The starting design is a nanobody that sits against a DUF4304 domain-containing protein from an uncultured Campylobacter species, touching it with all three CDR loops and part of its framework. Every structure and outcome described here is a computational prediction, untested by experiment.

Target sequence: MKAKFDELIAQVKPLFKDNGFTKNGLNFYKNTPKFIYVVNLQKSSGNTAFETRFYVNCGIYGAFIDTATGKETVSKPKEYECHFRDRISSIIDSKAAYYEINENTDTAVPCKNLSSDLKAAFRFFDEIKTER

Starting nanobody: QVQLQESGGGLVQAGGSLRLSCAASAAISSFTSVGWYRQAPGKERAAAAAAIVLQFYFAADSVKGRFTISRDNAKNTVYLQMNSLKPEDTAVYYCAAQGGDPRYSKYWGQGTQVTVSS

In silico complex, binder last:
């Protein structure tokens, strides 16, 4: 089961890299002058050896926001440390609230679905405006 | 415990405008983000109207150019100005805020109904 999940990650990793993200565990970071964009793959606590359900969390971290409020900045923010965070399904026109694989899964199918959703999330990040 | 209360919903003719308010029981500056979400009839609560507090904002493609978020820190209130309303904007609108303990999900209001008639 871990092998199927790792295979899926390996298939989507090039898409992240091509869009300026670097991987650290299940967290992917894109640094820009103003923000760090975070994509986190969160495994469900109810997973078994035979089935993996996971969620995709999106976060936006602004070090200038922590500085302005007297907090220490973080260079690799966890998703829950972000100043905005939500499930990918809440911020894009995705029908899937979660992703699921099992031993019979052809990982190319969930890879295609996840890749489509990730591209939409990258557009969302690219369209973030500051001020007003 | 943070409480959010939406107001300003109602029935409006297509092409009209409404302003929603979200009154918070804590200072707006204590949140890292405040946003508006909506749930249309027969659908899951999903892709929200614009959300901004901390010097950035976004708007769903379906509402870009029509919805604007703003705030009044003295009143602990966030607003959603909705212009050029369409029947497909009919939904329950929810205010949601993030802040306080970073390990918890959003605080949610109870929702306010917006109905846009043709």
């Amino acid at each position: 089961m871990k092998a199927k999940f790792d295979e899926l990650i390996a298939q989507v990793k090039p898409l992240f890299k091509d869009n300026g993200f670097t991987k650290n565990g299940l967290n992917f970071y894109k640094n820009t002058p103003k923000f760090i964009y975070v994509v986190n793959l969160q495994k469900s606590s109810g997973n078994t050896a035979f089935e993996t359900r996971f969620y995709v969390n999106c976060g936006i971290y602004g070090a200038f926001i922590d500085t302005a409020t007297g907090k220490e900045t973080v260079s690799k923010p966890k998703e829950y440390e972000c100043h905005f965070r939500d499930r990918i399904s809440s911020i894009i026109d995705s029908k899937a609230a979660y992703y699921e694989i099992n031993e019979n899964t052809d990982t190319a199918v969930p890879c295609k679905n996840l890749s489509s959703d990730l591209k939409a999330a990258f557009r969302f990040f690219d369209e973030i405006k500051t001020e007003r | 415990q943070v409480q959010l209360q939406e107001s300003g919903g109602g029935l409006v003719q297509a092409g009209g405008s409404l302003r929603l308010s979200c009154a918070a029981s804590a200072a707006i500056s204590s949140f890292t983000s405040v946003g508006w979400y909506r749930q249309a009839p027969g659908k899951e609560r999903a892709a929200a109207a614009a959300a901004i507090v901390l010097q950035f904002y976004f708007a769903a493609d379906s509402v870009k150019g029509r919805f604007t978020i703003s705030r009044d820190n003295a009143k602990n209130t966030v607003y959603l100005q909705m212009n050029s309303l369409k029947p497909e904007d009919t939904a329950v609108y929810y205010c949601a805020a993030q802040g306080g303990d970073p390990r918890y999900s959003k605080y949610w209001g109870q929702g306010t109904q917006v109905t846009v008639s043709s």

Residues are numbered sequentially along each chain, without an antibody numbering scheme. In CDR1, Thr32 and Ser33 hydrogen-bond to the backbone of target His83. CDR2 pairs its backbone with target Lys129 and Glu131, while its Phe56 and Phe58 cover hydrophobic target residues including Phe35, Ile60, Phe84 and Phe124. CDR3 gathers around target Arg85, and framework Tyr37 hydrogen-bonds to target Asp86.

Round 1 tries T32L/S33T/Y57T/F58Y, and the modelled interface deteriorates. Binder Leu32 reaches target Ile65, but both CDR1 hydrogen bonds to target His83 disappear. In the shifted pose, binder Thr57 lacks the backbone bond to target Lys129, and binder Tyr58 no longer covers target Phe84. These losses plausibly outweigh the new contacts, though no single mutation can be blamed.

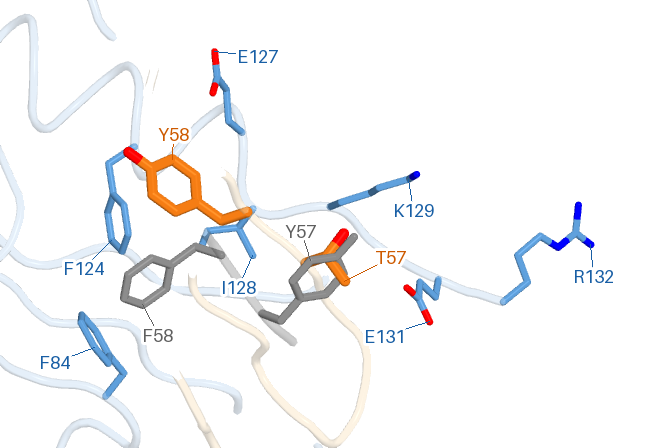
F58Y and Y57T near target Phe84, Phe124 and Lys129, with old side chains gray, new ones orange and target residues blue. Here and below, any dashes link polar atoms that lie close in one sampled model; the text counts only contacts that most of the models share.

Round 2, Q55R/F56P/Y57T/Y104P, is expected to hurt relative to the starting design. Proline at binder position 56 gives up the aromatic ring's contacts with target Phe35 and Ile60, and the backbone bonds to target Lys129, Glu131 and, from position 104, Arg85 are lost. Proline restricts the backbone and has no amide hydrogen, so it may suit these hydrogen-bonded stretches poorly.

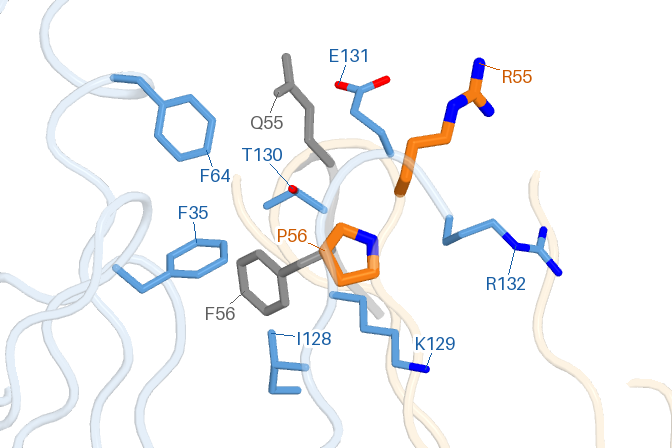
F56P and Q55R beside target Phe35, Phe64, Ile128 and Glu131.

With A51I/F56Y/P102E/Y104F in round 3, the modelled interface improves greatly. Binder Ala51 had no steady contact, whereas the larger isoleucine reaches the rings of target Phe84 and Phe124. Binder Tyr56 keeps target Phe35 and now meets Lys34, Phe64 and Glu127, a mixed aromatic and charged setting that could suit a ring with a polar tip. In CDR3, Glu102 makes no lasting contact, and Phe104 takes over against target Tyr80.

The pose also shifts. CDR2 gives up its original backbone pairing, with Tyr57 now bonding to target Ile128, and framework Lys43, Arg45 and Ala48 engage target Asp93, Ala97 and Ser90, respectively. This round cannot divide the credit, and all four mutations pass into the running best.

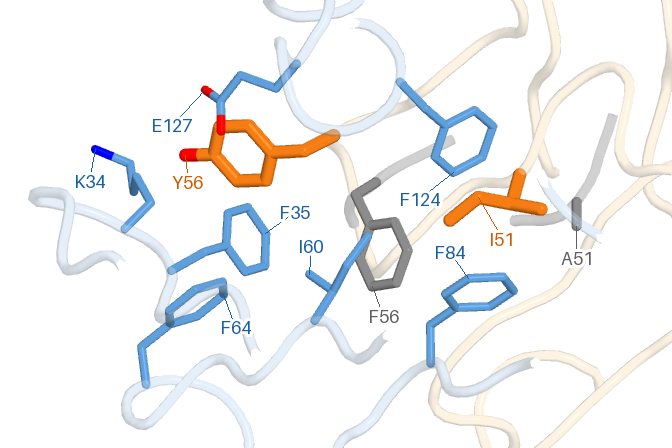
F56Y and A51I among target Lys34, Phe35, Phe64, Phe84 and Phe124.

Round 4 introduces S33G/Q55P/Y57D/F104V, which is expected to hurt badly. Binder Gly33 loses serine's hold on target His83 and Phe84, binder Asp57 loses the backbone bond to target Ile128, and binder Val104 does not reach target Tyr80. The nanobody moves and finds new contacts with target Ile65, apparently too little to offset losses in all three loops.

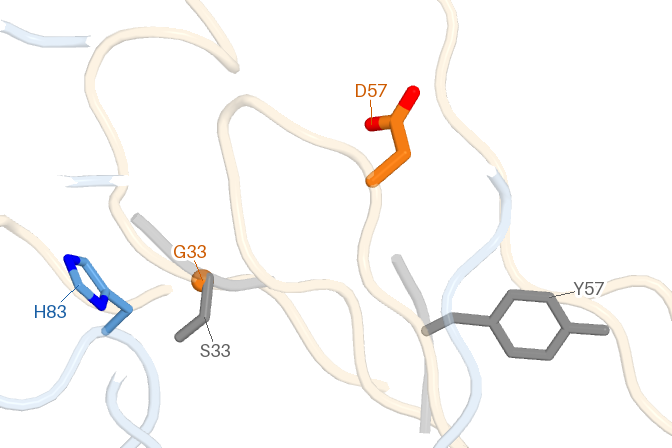
Y57D and S33G with target His83, the old binder laid onto the new pose.

Round 5 makes the single reversion Y56F, and the modelled interface deteriorates sharply. Phenylalanine still touches target Lys34 and Phe35, but leaves Phe64 and Glu127 for the stretch from Ile128 to Thr130. The pose changes, and the framework contacts gained in round 3 are lost. Since only a hydroxyl has been removed, this isolates its value in the running best. It may help to seat the ring, although no specific hydrogen bond accounts for the effect.

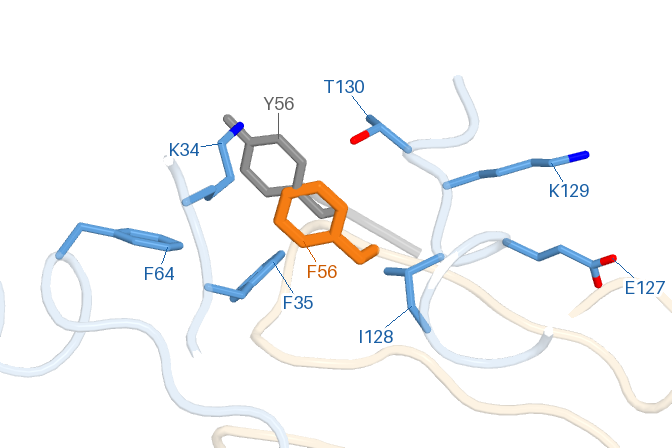
Y56F with target Lys34, Phe35, Phe64 and Glu127 through Thr130.

Y56Q, in round 6, is expected to hurt. Glutamine lies against target Phe35 and Ile128 but misses Lys34, Phe64 and Glu127, and the pose slips. A polar tip without the ring therefore seems insufficient. The setback is smaller than with phenylalanine, a difference the contacts do not clearly explain.

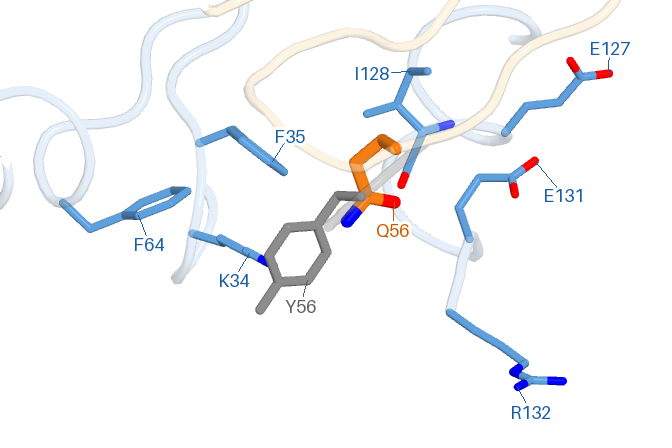
Y56Q beside target Lys34, Phe35, Phe64, Glu127 and Ile128.

Round 7 combines Q55E/Y56G/Q98L/G100S, and the modelled interface deteriorates severely. Binder Glu55 gains a salt bridge to target Lys34, and the backbone of binder Ser100 bonds to target Lys71. However, glycine leaves position 56 with almost no contact, binder Leu98 drops the hydrogen bond to target Arg85, and the framework shifts. The added polar contacts seem a poor trade for these losses.

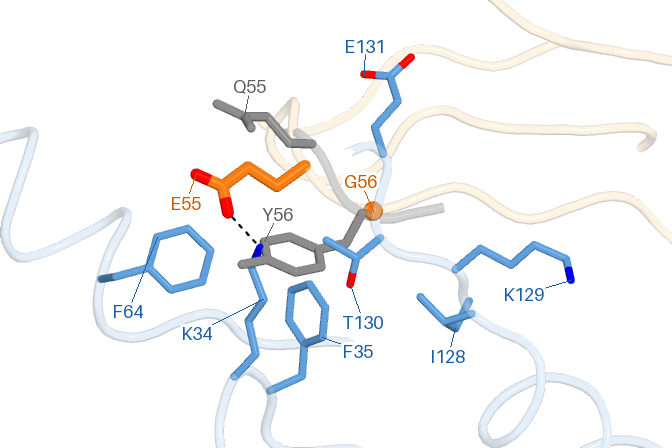
Y56G and Q55E near target Lys34, Phe35, Thr130 and Glu131.

In round 8, L54D/Y56M/Y57R/F58L is expected to hurt a great deal. In the running best, binder Phe58 nestles among target Phe35, Tyr37, Ile60, Phe124, Phe125 and Glu127, whereas leucine touches only target Ile128. Binder Asp54 brings a charge to a position that faced hydrophobic target Phe64 and Ile65, and those contacts fade. The binder's Met56 keeps little of tyrosine's packing, and its Arg57 loses the backbone pairing. Any of these changes could contribute.

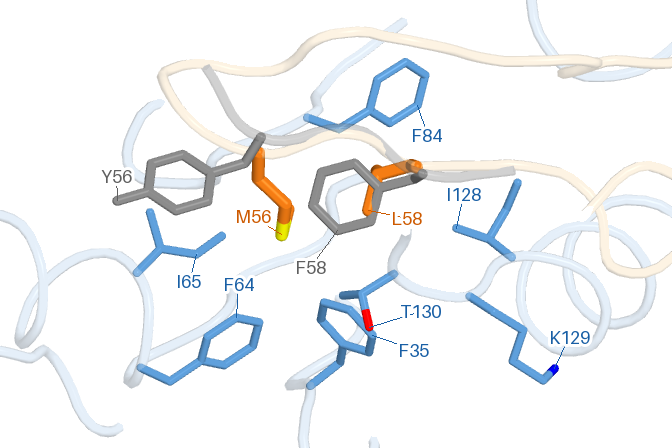
F58L and Y56M with target Phe35, Phe84 and Ile128, the old binder laid onto the new pose.

Round 9 tests L54A alone, and the modelled interface improves. Alanine rests on target Phe64 and Ile65 just as leucine did, so the contacts do not explain the gain. Perhaps a methyl group fits this hydrophobic spot more comfortably than a branched chain. L54A joins the running best.

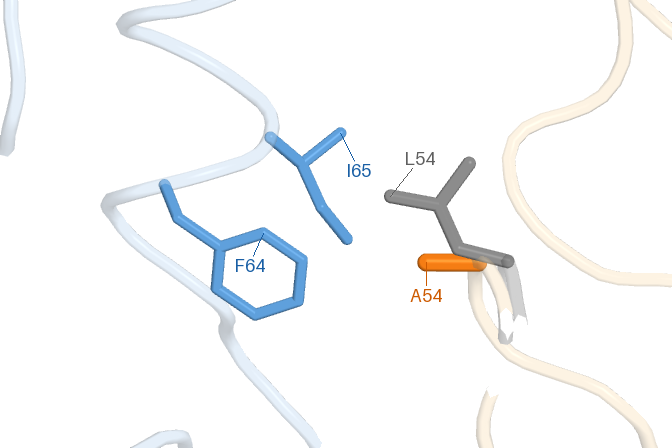
L54A against target Phe64 and Ile65.

Y56L follows in round 10 and is expected to hurt considerably. Leucine keeps target Phe35 but trades Lys34, Phe64 and Glu127 for Ile128 and Thr130. Target Glu127 now forms a salt bridge with binder Lys64, while also lying near the like charge of binder Asp61. As with phenylalanine, hydrophobic bulk alone appears unable to stand in for tyrosine.

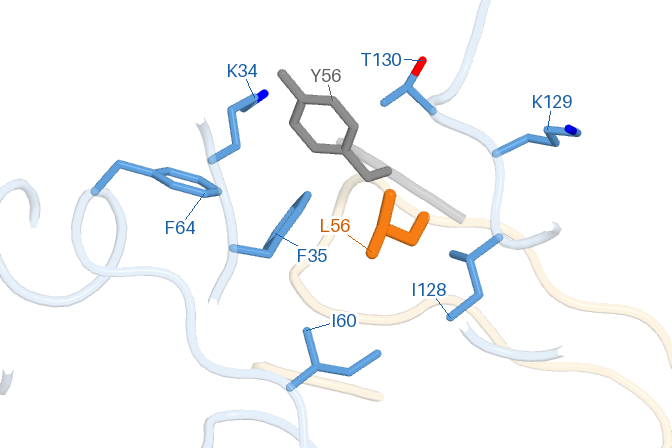
Y56L among target Lys34, Phe35, Phe64, Ile128 and Thr130.

Round 11, K106Y, leaves the modelled interface about as good as before. The lysine's salt bridge with target Asp86 gives way to tyrosine packing on that residue and hydrogen-bonding to the backbone of target Arg85. The exchange looks roughly even, and the running best keeps lysine.

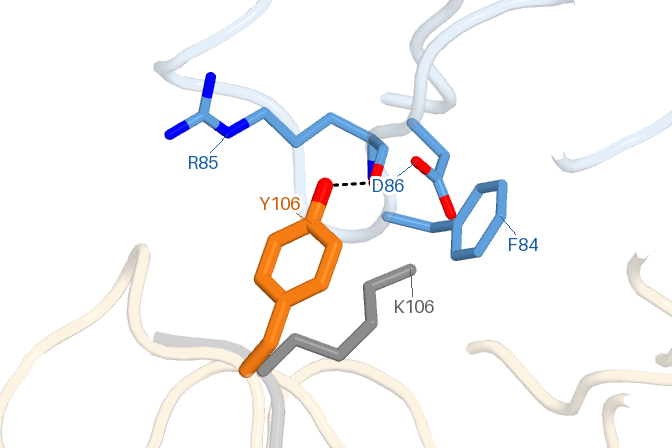
K106Y beside target Phe84, Arg85 and Asp86.

Under S33Y/A54W/Y56S/K106A in round 12, the modelled interface deteriorates drastically. The nanobody cannot be placed reliably, so there are no new contacts to interpret. The old ones suggest possible causes: large rings replace small side chains facing target His83 and Phe84, and Phe64 and Ile65, while the binder loses both the Tyr56 ring and the charge that paired with target Asp86.

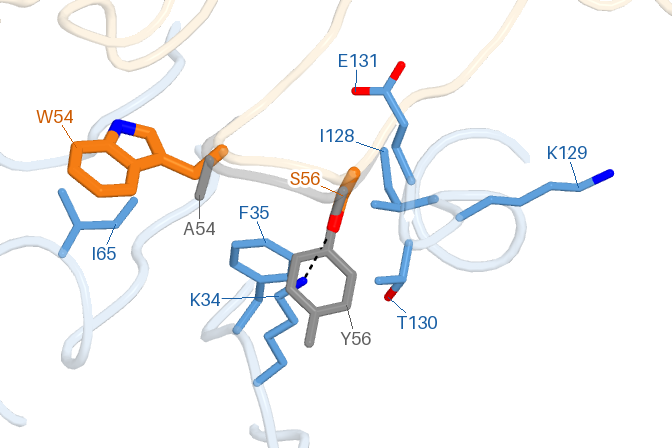
Y56S and A54W with target Lys34, Phe35, Ile65 and Ile128.

Round 13 brings Y57M/K106H, which is expected to help. Binder Met57 preserves the backbone bond and packing with target Ile128 while giving up contact with Thr130. Binder Gln55 now pairs its backbone with that threonine, and binder Tyr56 adds target Lys129, so the flexible methionine may let CDR2 settle closer. Binder His106 has no stable contact, suggesting that the salt bridge to target Asp86 is dispensable. Neither mutation is tested alone, and both enter the running best.

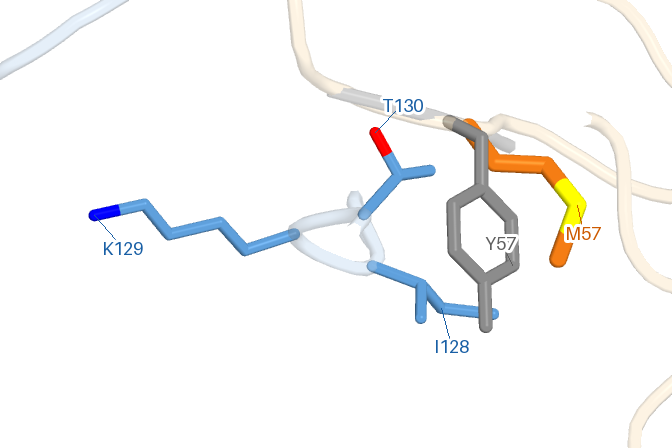
Y57M alongside target Ile128, Lys129 and Thr130.

Round 14 applies I51A/Y56F/F58Y/R103G, and the modelled interface deteriorates steeply. No dependable pose emerges. The mutations remove the isoleucine that touched target Phe84 and Phe124, repeat the hydroxyl loss of round 5, and add a hydroxyl in the largely hydrophobic surroundings of binder Phe58. Binder Arg103 only grazed target Arg85, making it a less likely cause.

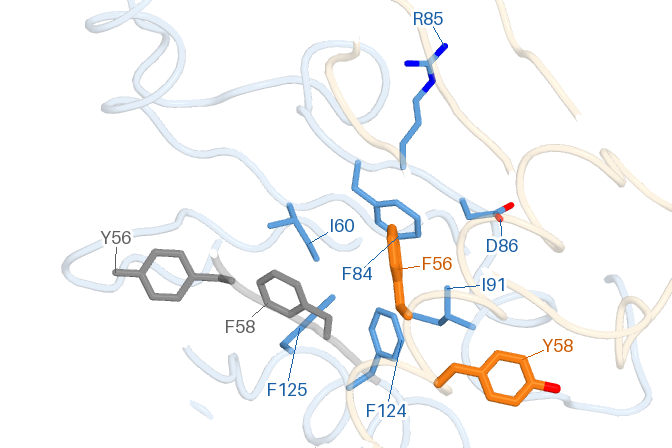
Y56F and F58Y near target Ile60, Phe84, Phe124 and Phe125, the variant laid onto the earlier design's pose.

In round 15, S33D is expected to hurt greatly. This one change leaves the nanobody's placement uncertain. Serine hydrogen-bonded to the backbone of target His83 and lay against Phe84. Aspartate's side chain normally cannot donate a hydrogen bond and is costly to bury beside a nonpolar ring, either of which might explain the result.

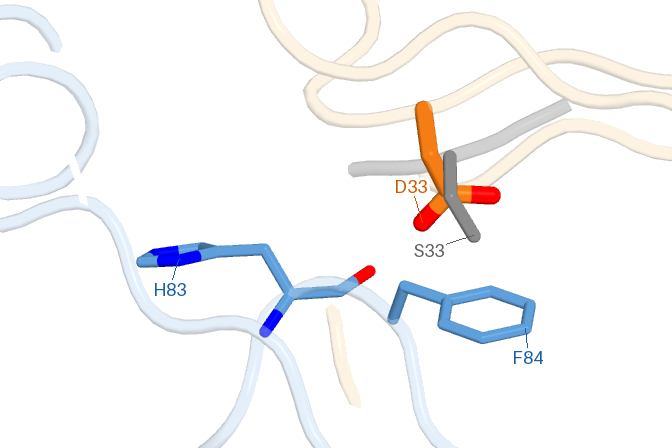
S33D with target His83 and Phe84.

The best design overall comes from round 13 and carries A51I/L54A/F56Y/Y57M/P102E/Y104F/K106H. Its interface is confidently predicted and much improved over the start.

Final nanobody: QVQLQESGGGLVQAGGSLRLSCAASAAISSFTSVGWYRQAPGKERAAAAAIIVAQYMFAADSVKGRFTISRDNAKNTVYLQMNSLKPEDTAVYYCAAQGGDERFSHYWGQGTQVTVSS

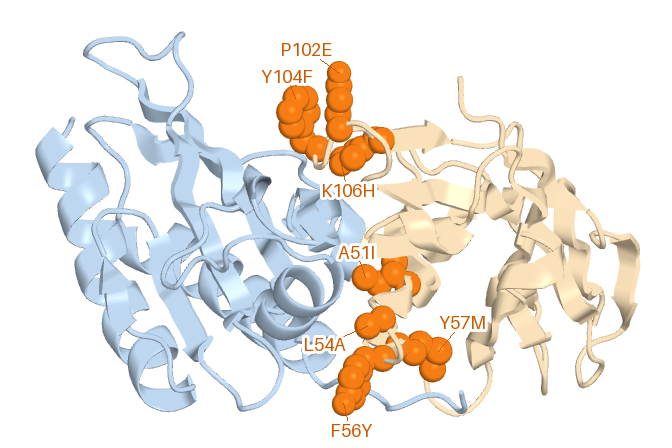
The whole final complex, with the target pale blue, the binder pale orange and side chains that differ from the start as orange spheres.

For this target, the predictions favor a binder whose CDR2 covers the aromatic surface formed by target Phe35, Phe64, Phe84 and Phe124. The clearest preference is tyrosine at binder position 56, where phenylalanine, leucine and glutamine each fall short. Small, nonpolar alanine is preferred to leucine at 54. The binder's Ile51 and Phe58 supply hydrophobic packing, and its Met57 maintains backbone pairing with target Ile128, although the evidence for these three comes from combined mutations.

Around that core, the predictions favor a small hydrogen-bonding serine at binder position 33 and a pose that brings the framework against target Ser90, Asp93 and Ala97. Binder position 106 appears tolerant. The changes to avoid are replacing the binder's Tyr56 and placing aspartate at 33. With less certainty, the same goes for proline or glycine in the contacting stretch of CDR2, bulky rings at 33 or 54, and substitutions of binder Phe58.